Designing a minibinder for a DUF1398 family protein from Enterobacteriaceae

Target sequence: MEFNEMIHGLFQQVRSKSNFFRFLTDLKHNNVSYYIYFVATGNVKIVTKADTYISMKSHRGLIKINAHASSGLAQIAAKRHFTGITEFDQYCQELARAGVFKWVVDIEDETRHYWSKDNTLLHTENFIKPT
Starting binder, 84 residues: MDSVFVFFPIPASKEETFEAVKEYVKKKIAPFEVDGKEVTAKKLDFFLDDDDYMIVIEFYNDEDWDLFIKSPIFKELEKMLEEQ

Structure prediction before any mutation:
Amino acid sequence: MEFNEMIHGLFQQVRSKSNFFRFLTDLKHNNVSYYIYFVATGNVKIVTKADTYISMKSHRGLIKINAHASSGLAQIAAKRHFTGITEFDQYCQELARAGVFKWVVDIEDETRHYWSKDNTLLHTENFIKPT
Amino acid sequence: MDSVFVFFPIPASKEETFEAVKEYVKKKIAPFEVDGKEVTAKKLDFFLDDDDYMIVIEFYNDEDWDLFIKSPIFKELEKMLEEQ
Repeated sequence: MEFNEMIHGLFQQVRSKSNFFRFLTDLKHNNVSYYIYFVATGNVKIVTKADTYISMKSHRGLIKINAHASSGLAQIAAKRHFTGITEFDQYCQELARAGVFKWVVDIEDETRHYWSKDNTLLHTENFIKPT
Repeated sequence: MDSVFVFFPIPASKEETFEAVKEYVKKKIAPFEVDGKEVTAKKLDFFLDDDDYMIVIEFYNDEDWDLFIKSPIFKELEKMLEEQ
């Protein structure tokens, strides 16, 4: 199986919080350093430790993004999703209303950073490991 | 009430695609007409963010966004972005 096809498969299979740590483990085993999720398109840029990258196009519909960015709304959107209140689609919609342009998942640091279009850091979180 | 935007990342390795899309957007989106209604983009931004060119289109309101997403201009834009 080609590396690009395998990475695409991993992203297509991730569905919920319960699958997320297996997903991170698989990405780490495949030398992924971080990935970027672009909120308007659902496109993903995946960067390896060898400084190569894969661009994954999404067939998701476009989401308009509020031109006014809000750290408070971004934090609320993330909290609602990772405590199980919203599914992934609603999470993306709430982030878009918060003015989130992209989020960056760092595989090694196990962090997620949420950014506005003007490169303002709106929210940061560490992954909560299952017990 | 608030203005809204969308953006399209294009890998920096595809500069020809970026230039073609940029020129298309500049020509077609200020202004355009759908069903007799004129729509003008509030702002167009073109910049490099890390290794991705960004094309950003801001609309004054949700109605202008809805007209854009249904327009033949958006359909052509999608086609141009798929040809990379």

Every structure and outcome here is computed rather than measured, so real binding may differ. Each trial is compared with the reference, meaning the best design so far.

Trial 1. Consider D2A + P9N, which is predicted to worsen binding. The reference stays as it was. Asp2, in the binder's N-terminal loop, hydrogen-bonds to target Asn66 and rests against it; Ala2 makes no lasting contact. Pro9, on the first strand, touches target Phe38. Asn9 keeps that contact and adds hydrogen bonds to Thr41 and Asn43. A likely reason for the loss is that alanine has no polar group to offer Asn66, although the two substitutions cannot be separated here.

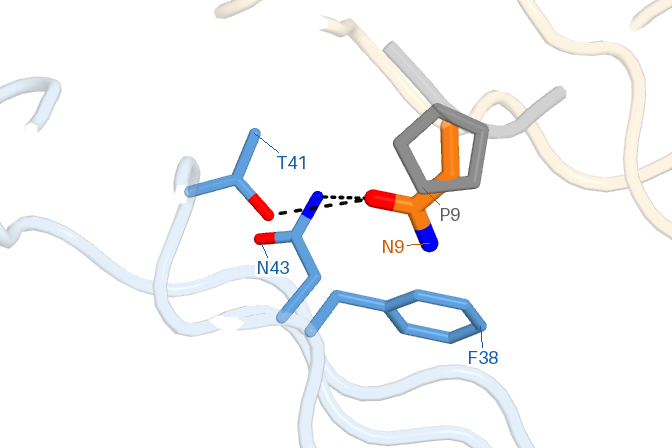
Close-up of P9N, with target residues Phe38, Thr41 and Asn43; the old side chain is gray, the new one orange and the target blue. Throughout, dashed lines are the polar contacts of just the one model drawn; the text counts only contacts that most of the models share.

Trial 2. The A12E + V56E variant is predicted to bind the target more avidly than the reference, and it becomes the new reference. Ala12, in the loop after the first strand, has no steady partner, while Glu12 gains a hydrogen bond from its backbone to target Tyr53. Val56, on the fifth strand, lies against target Lys117; Glu56 forms a salt bridge with it. Placing a negative charge beside a lysine plausibly helps, but the gain belongs to the pair.

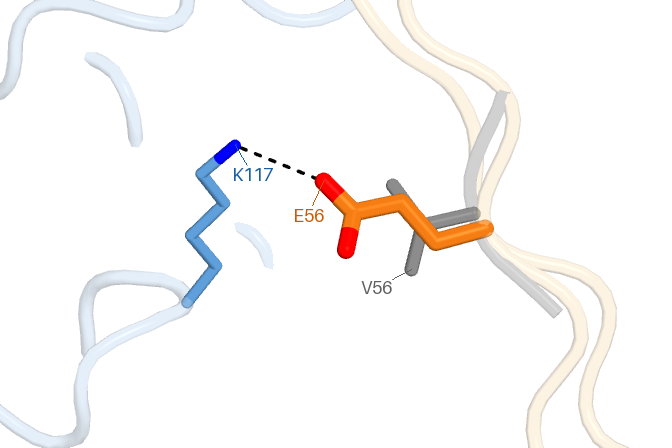
Close-up of V56E beside target Lys117.

Trial 3. Here's my read on D52E + W65A: probably a large loss in affinity, by prediction. The reference is unchanged. Asp52, on the fifth strand, pairs with target Lys45, whereas the longer Glu52 pairs with Lys57 instead. Trp65, on the second helix, covers target Leu62 and Lys64; Ala65 reaches only Lys64. The small alanine probably leaves Leu62 less well covered, but the altered salt bridge could matter just as much.

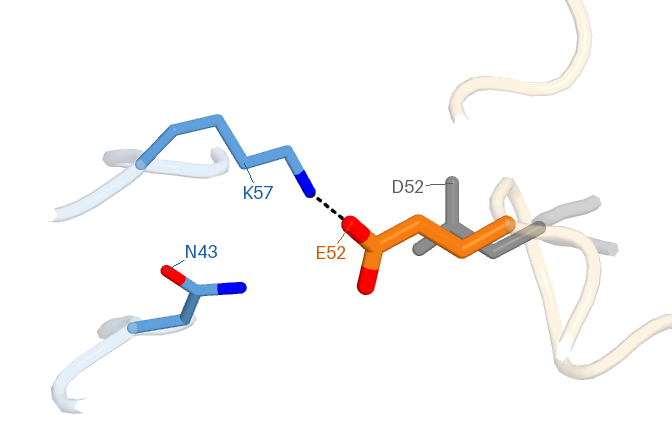
Close-up of D52E, with the old binder laid onto the new pose and target residues Asn43 and Lys57 drawn.

Trial 4. With F5V + E12I, the binder is predicted to hold on to the target far more loosely than the reference does, so neither substitution is kept. Phe5, on the first strand, spreads over target Ile65, Asn66, Ala67 and Lys117. Val5 keeps the backbone pairing with Ile65 but touches only that residue. Ile12 also loses the backbone hydrogen bond to Tyr53. Valine is smaller than phenylalanine and has no ring, which probably explains the reduced coverage.

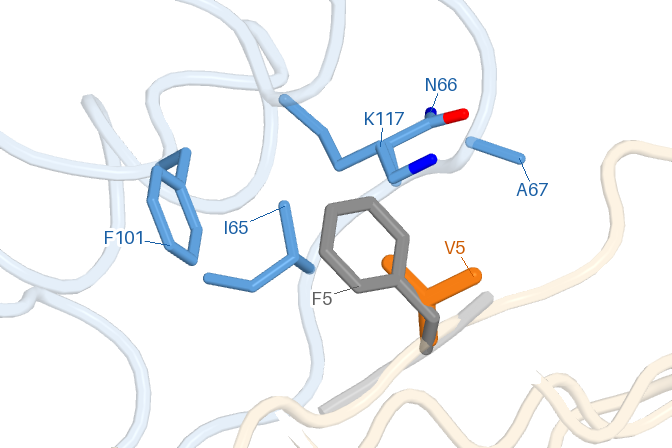
Close-up of F5V, with target residues Ile65, Asn66, Ala67, Phe101 and Lys117.

Trial 5. In the V4L variant, recognition of the target is predicted to be far poorer, and the reference stands. Val4 sits on the first strand, next to Phe5, with its side chain against target Lys64. This is a single substitution, so the loss is its own. The model does not settle where the Leu4 side chain goes, however, and the contacts therefore cannot say why one slightly larger aliphatic residue should cost so much.

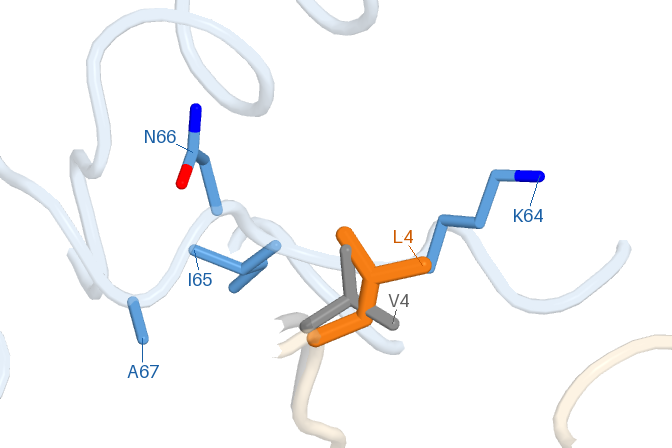
Close-up of V4L, with target residues Lys64, Ile65, Asn66 and Ala67.

Trial 6. Consider F5I, which is predicted to worsen binding by a wide margin. The reference is retained. Phe5 is tested alone this time. Ile5 keeps the backbone pairing with target Ile65, but its side chain meets only Ala67, giving up Ile65, Asn66 and Lys117. Backbone hydrogen bonds from Glu12 to Tyr53 and from Asp50 to Lys45 disappear as well. As with valine, the likely shortfall is the missing aromatic ring and the area it covers.

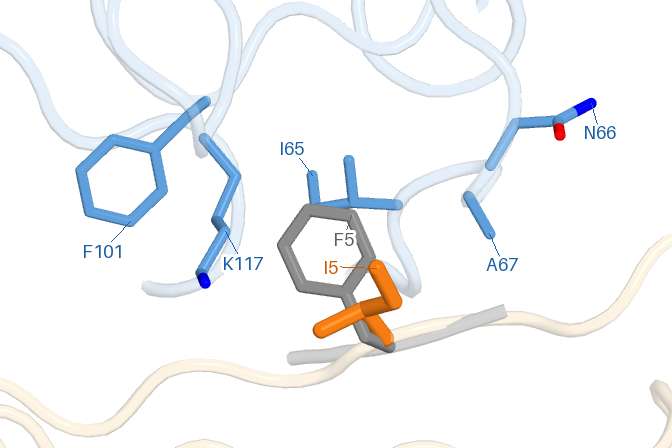
Close-up of F5I, with target residues Ile65, Asn66, Ala67, Phe101 and Lys117.

Trial 7. The F8W + P11L variant is predicted to bind the target less avidly than the reference, which remains in place. Phe8, on the first strand, lies against target Leu62; Trp8 leaves it and only grazes Thr41. Pro11, in the following loop, touches target Ser55, a contact Leu11 does not keep. The bulkier tryptophan may not fit where phenylalanine did. Glu12 and Glu58 also lose their bonds to Tyr53 and Lys117, so no single cause stands out.

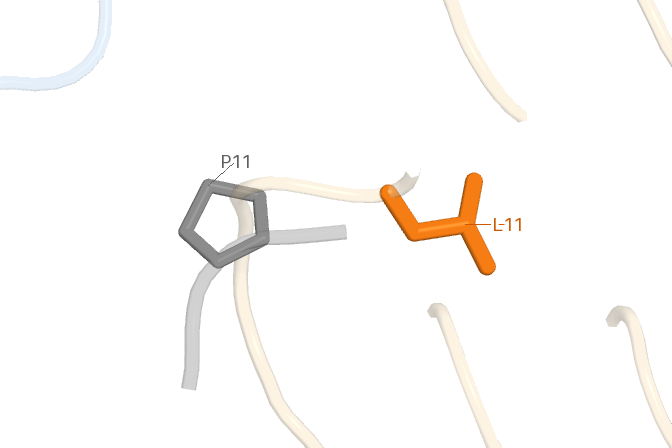
Close-up of P11L, with the old binder laid onto the new pose; no target residue is close enough to be drawn.

Trial 8. Here's my read on E58L: probably a large loss in affinity, as modelled. The reference does not change. Glu58, on the fifth strand, forms a salt bridge with target Lys117. Leu58 has no charge to offer and makes only marginal contact with Ala67. Losing the charge pairing is the likeliest reason, though Asp2 also gives up its hydrogen bond to Asn66 in this model.

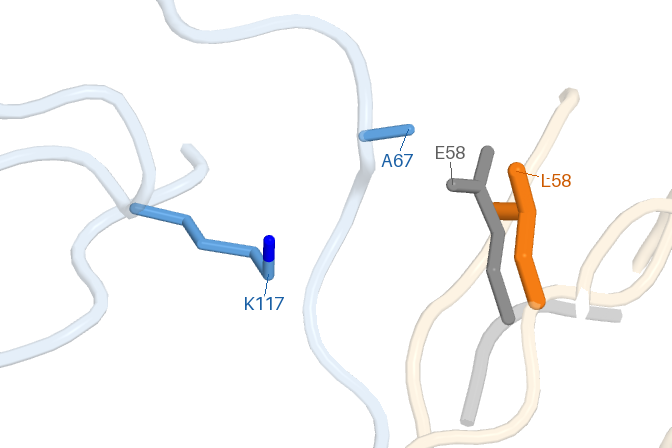
Close-up of E58L, with target residues Ala67 and Lys117.

Trial 9. With W65F, the binder is predicted to hold on to the target far more tightly than the reference does, and this design becomes the new reference. Trp65, on the second helix, touches target Leu62 and Lys64. Phe65 is smaller and keeps only Lys64. Elsewhere, Val6 reaches Lys64, Phe47 meets Phe101, and Glu56 lies closer against Lys117. Phenylalanine may simply fit this spot better, but the contacts at position 65 alone do not account for so large a gain.

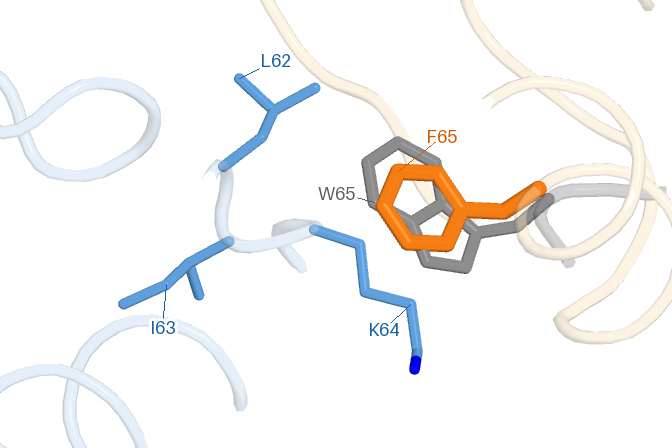
Close-up of W65F, with target residues Leu62, Ile63 and Lys64.

Trial 10. In the S13K + D66E variant, recognition of the target is predicted to be far poorer, and the reference is kept. Ser13, in the loop after the first strand, only brushes target Tyr53, and Lys13 finds no steady partner. On the second helix, neither Asp66 nor Glu66 has a lasting contact. The visible losses lie elsewhere: Val4 leaves Ile65, and Pro9 leaves Thr41 and Asn43. The substituted side chains do not explain the result.

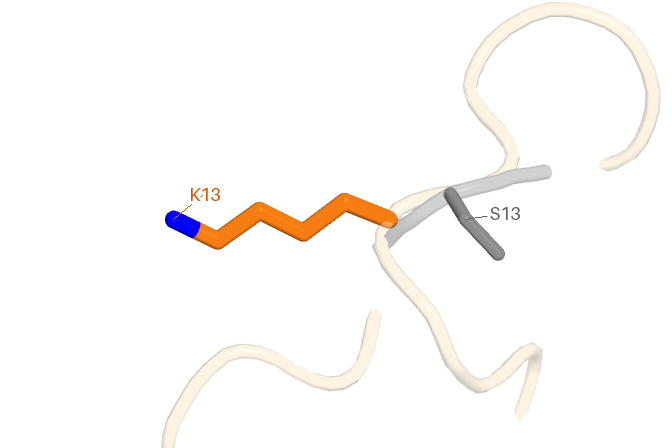
Close-up of S13K, with the old binder laid onto the new pose; no target residue is close enough to be drawn.

Trial 11. Consider F7A + S13K, which is predicted to improve binding. Both substitutions pass into the new reference. Phe7, on the first strand, touches target Phe38, Ala40, Ile65 and Phe101; Ala7 keeps only Phe101. Lys13 now rests on Tyr53 and hydrogen-bonds to it through its backbone. Nearby, Val6 reaches Ala40, Phe8 reaches Thr41 and Met54 reaches Phe101. The smaller alanine may let these neighbors settle closer, but the two substitutions share the credit.

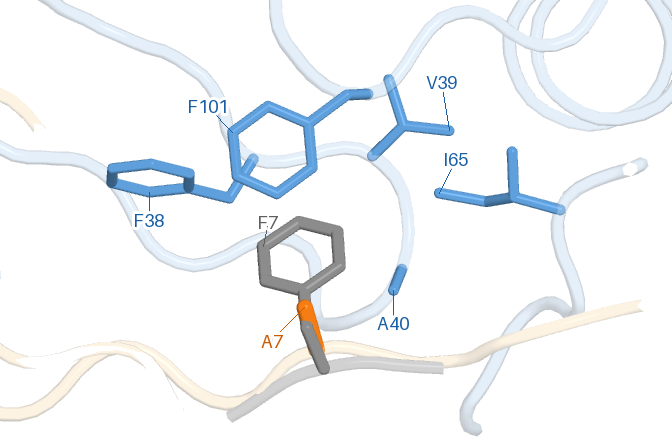
Close-up of F7A, with target residues Phe38, Val39, Ala40, Ile65 and Phe101.

Trial 12. The F5Y + E56K variant is predicted to bind the target less avidly than the reference, which is unchanged. Tyr5 keeps the backbone pairing with target Ile65 and most of Phe5's contacts, losing only Phe101. Lys56 still lies against target Lys117, but the salt bridge made by Glu56 is gone. Two positive charges side by side should repel, a probable reason for the loss, though Tyr5 may contribute.

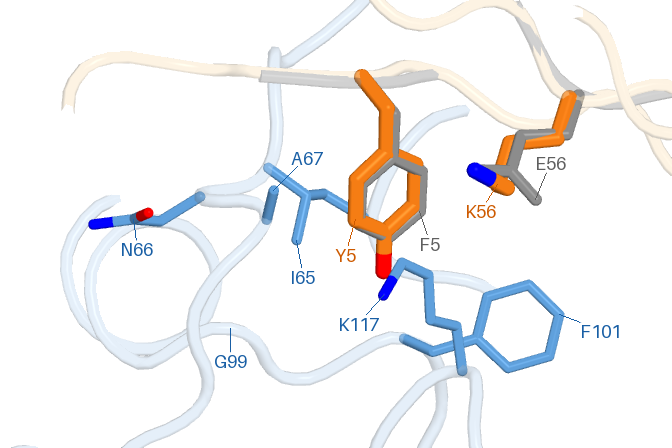
Close-up of F5Y and E56K, with target residues Ile65, Asn66, Ala67, Gly99, Phe101 and Lys117.

Trial 13. Here's my read on D52E + M54W: probably a large loss in affinity, by prediction. The reference holds. Both positions are on the fifth strand. Asp52 forms a salt bridge with target Lys45, while Glu52 makes only faint contact with Lys45 and Ser55. Trp54 touches Phe38 and Phe101, just as Met54 does. The lost charge pairing is a plausible cause, but Trp54's bulk could also be involved, since Val6, Phe8 and Pro9 all lose contacts.

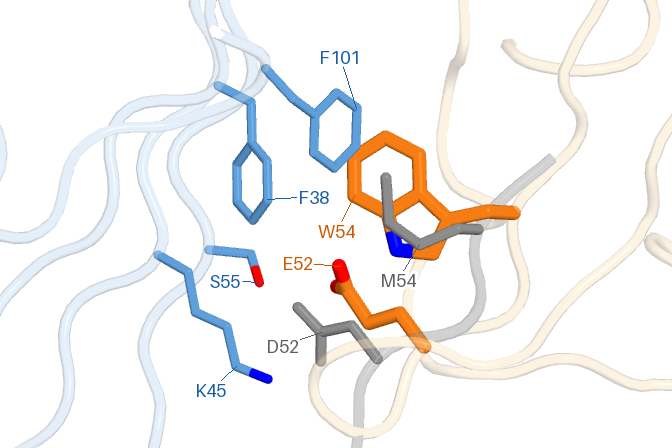
Close-up of M54W and D52E, with target residues Phe38, Lys45, Ser55 and Phe101.

Trial 14. With E58W + D66E, the binder is predicted to hold on to the target far more loosely than the reference does, and the reference stays. Glu58 pairs with target Lys117 through charge. Trp58 lies against Lys117 and Ala67 instead, so it gains surface but loses the salt bridge. Position 66 barely meets Lys64 before or after. As with leucine at 58, the missing negative charge is the likely problem, although D66E is present too.

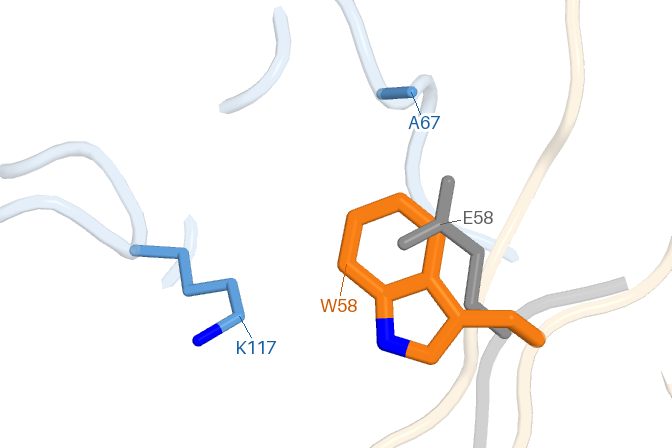
Close-up of E58W, with target residues Ala67 and Lys117.

Trial 15. In the A7I + D66Y variant, recognition of the target is predicted to be about the same, so the reference is not replaced. Ile7 touches target Phe101, as Ala7 does. Tyr66 lies against Lys64, which Asp66 scarcely meets. Against that, Pro9 loses Asn43, Met54 loses Phe101, and Glu82 loses its backbone hydrogen bond to Lys57. The new contact may be offset by these losses.

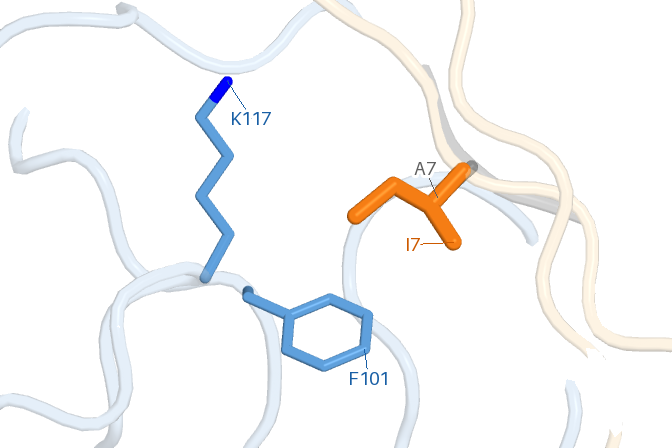
Close-up of A7I, with target residues Phe101 and Lys117.

Trial 16. Consider P9N + D49W, which is predicted to worsen binding greatly. The reference is unaltered. Pro9 lies against target Phe38, Thr41 and Asn43; Asn9 keeps Phe38 and hydrogen-bonds to Asn43. Asp49, on the fourth strand, forms a salt bridge with target Lys102. Trp49 covers Phe101, Lys102 and Asn119 but carries no charge. Losing that charge pairing is a reasonable explanation, with P9N as a possible contributor.

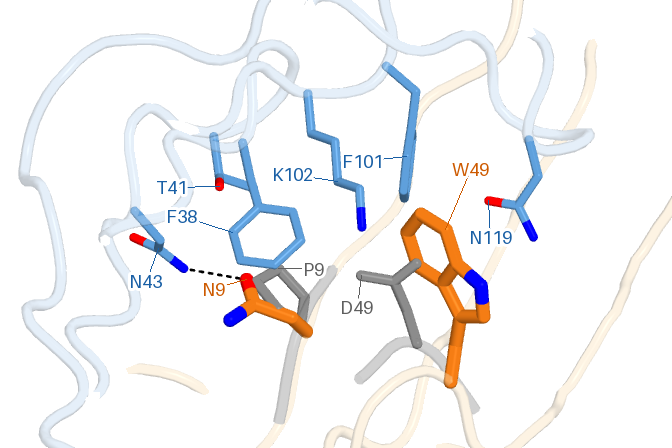
Close-up of D49W and P9N, with target residues Phe38, Thr41, Asn43, Phe101, Lys102 and Asn119.

Trial 17. The D62Q + F74V variant is predicted to bind the target far less avidly than the reference, which is therefore kept. Asp62, on the second helix, lies against target Lys64, and Phe74, on the third helix, against Leu62. The model leaves both replacement side chains poorly defined. Glutamine lacks aspartate's negative charge, which may matter beside a lysine, but the contacts cannot divide the loss between the two.

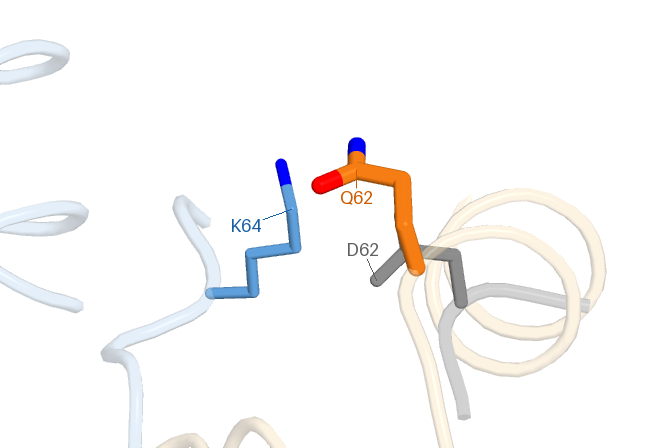
Close-up of D62Q beside target Lys64.

The best design overall is the reference set in Trial 11. It carries A12E, V56E, W65F, F7A and S13K, and is predicted to bind far better than the starting binder.

Final binder: MDSVFVAFPIPEKKEETFEAVKEYVKKKIAPFEVDGKEVTAKKLDFFLDDDDYMIEIEFYNDEDFDLFIKSPIFKELEKMLEEQ

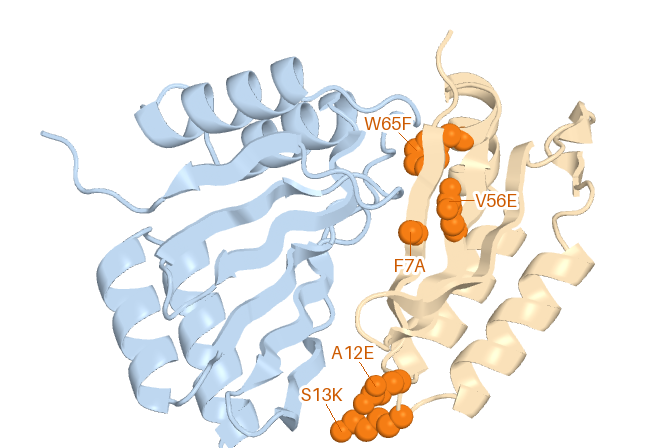
The whole final complex, with the target pale blue, the binder pale orange, and the side chains that differ from the start shown as orange spheres.

What this target wants from a binder

The predictions favor a first strand that pairs with the target's backbone at Ile65 and Ala67, with phenylalanine at position 5. Valine and isoleucine there lose coverage, and tyrosine did no better in a paired trial. Valine is favored at position 4, where leucine alone was costly. Position 7 tolerates a small residue, and isoleucine there, tested with D66Y, brought no gain.

The target's lysines call for acidic partners. Glu58 has the clearest support: leucine alone and tryptophan in a pair both fared far worse. Glu56 also suits Lys117, Asp49 suits Lys102, and Asp52 suits Lys45, although the evidence for these three comes from paired substitutions. Glutamate at 52 is not a safe stand-in for aspartate, since both designs containing it lost heavily.

On the second helix, phenylalanine at 65 is favored over tryptophan. Alanine there remains doubtful, because it was tried only alongside D52E. In the loop after the first strand, Glu12 and Lys13 can both meet Tyr53, but Lys13 appeared in one losing pair and one winning pair, so its value depends on context or on its partner.

What to avoid, then, is trimming Phe5, removing negative charge near the lysines, or adding positive charge beside Lys117. Greater bulk is no remedy by itself: tryptophan at 8, 49, 54 and 58 appeared only in losing designs, each time with another substitution.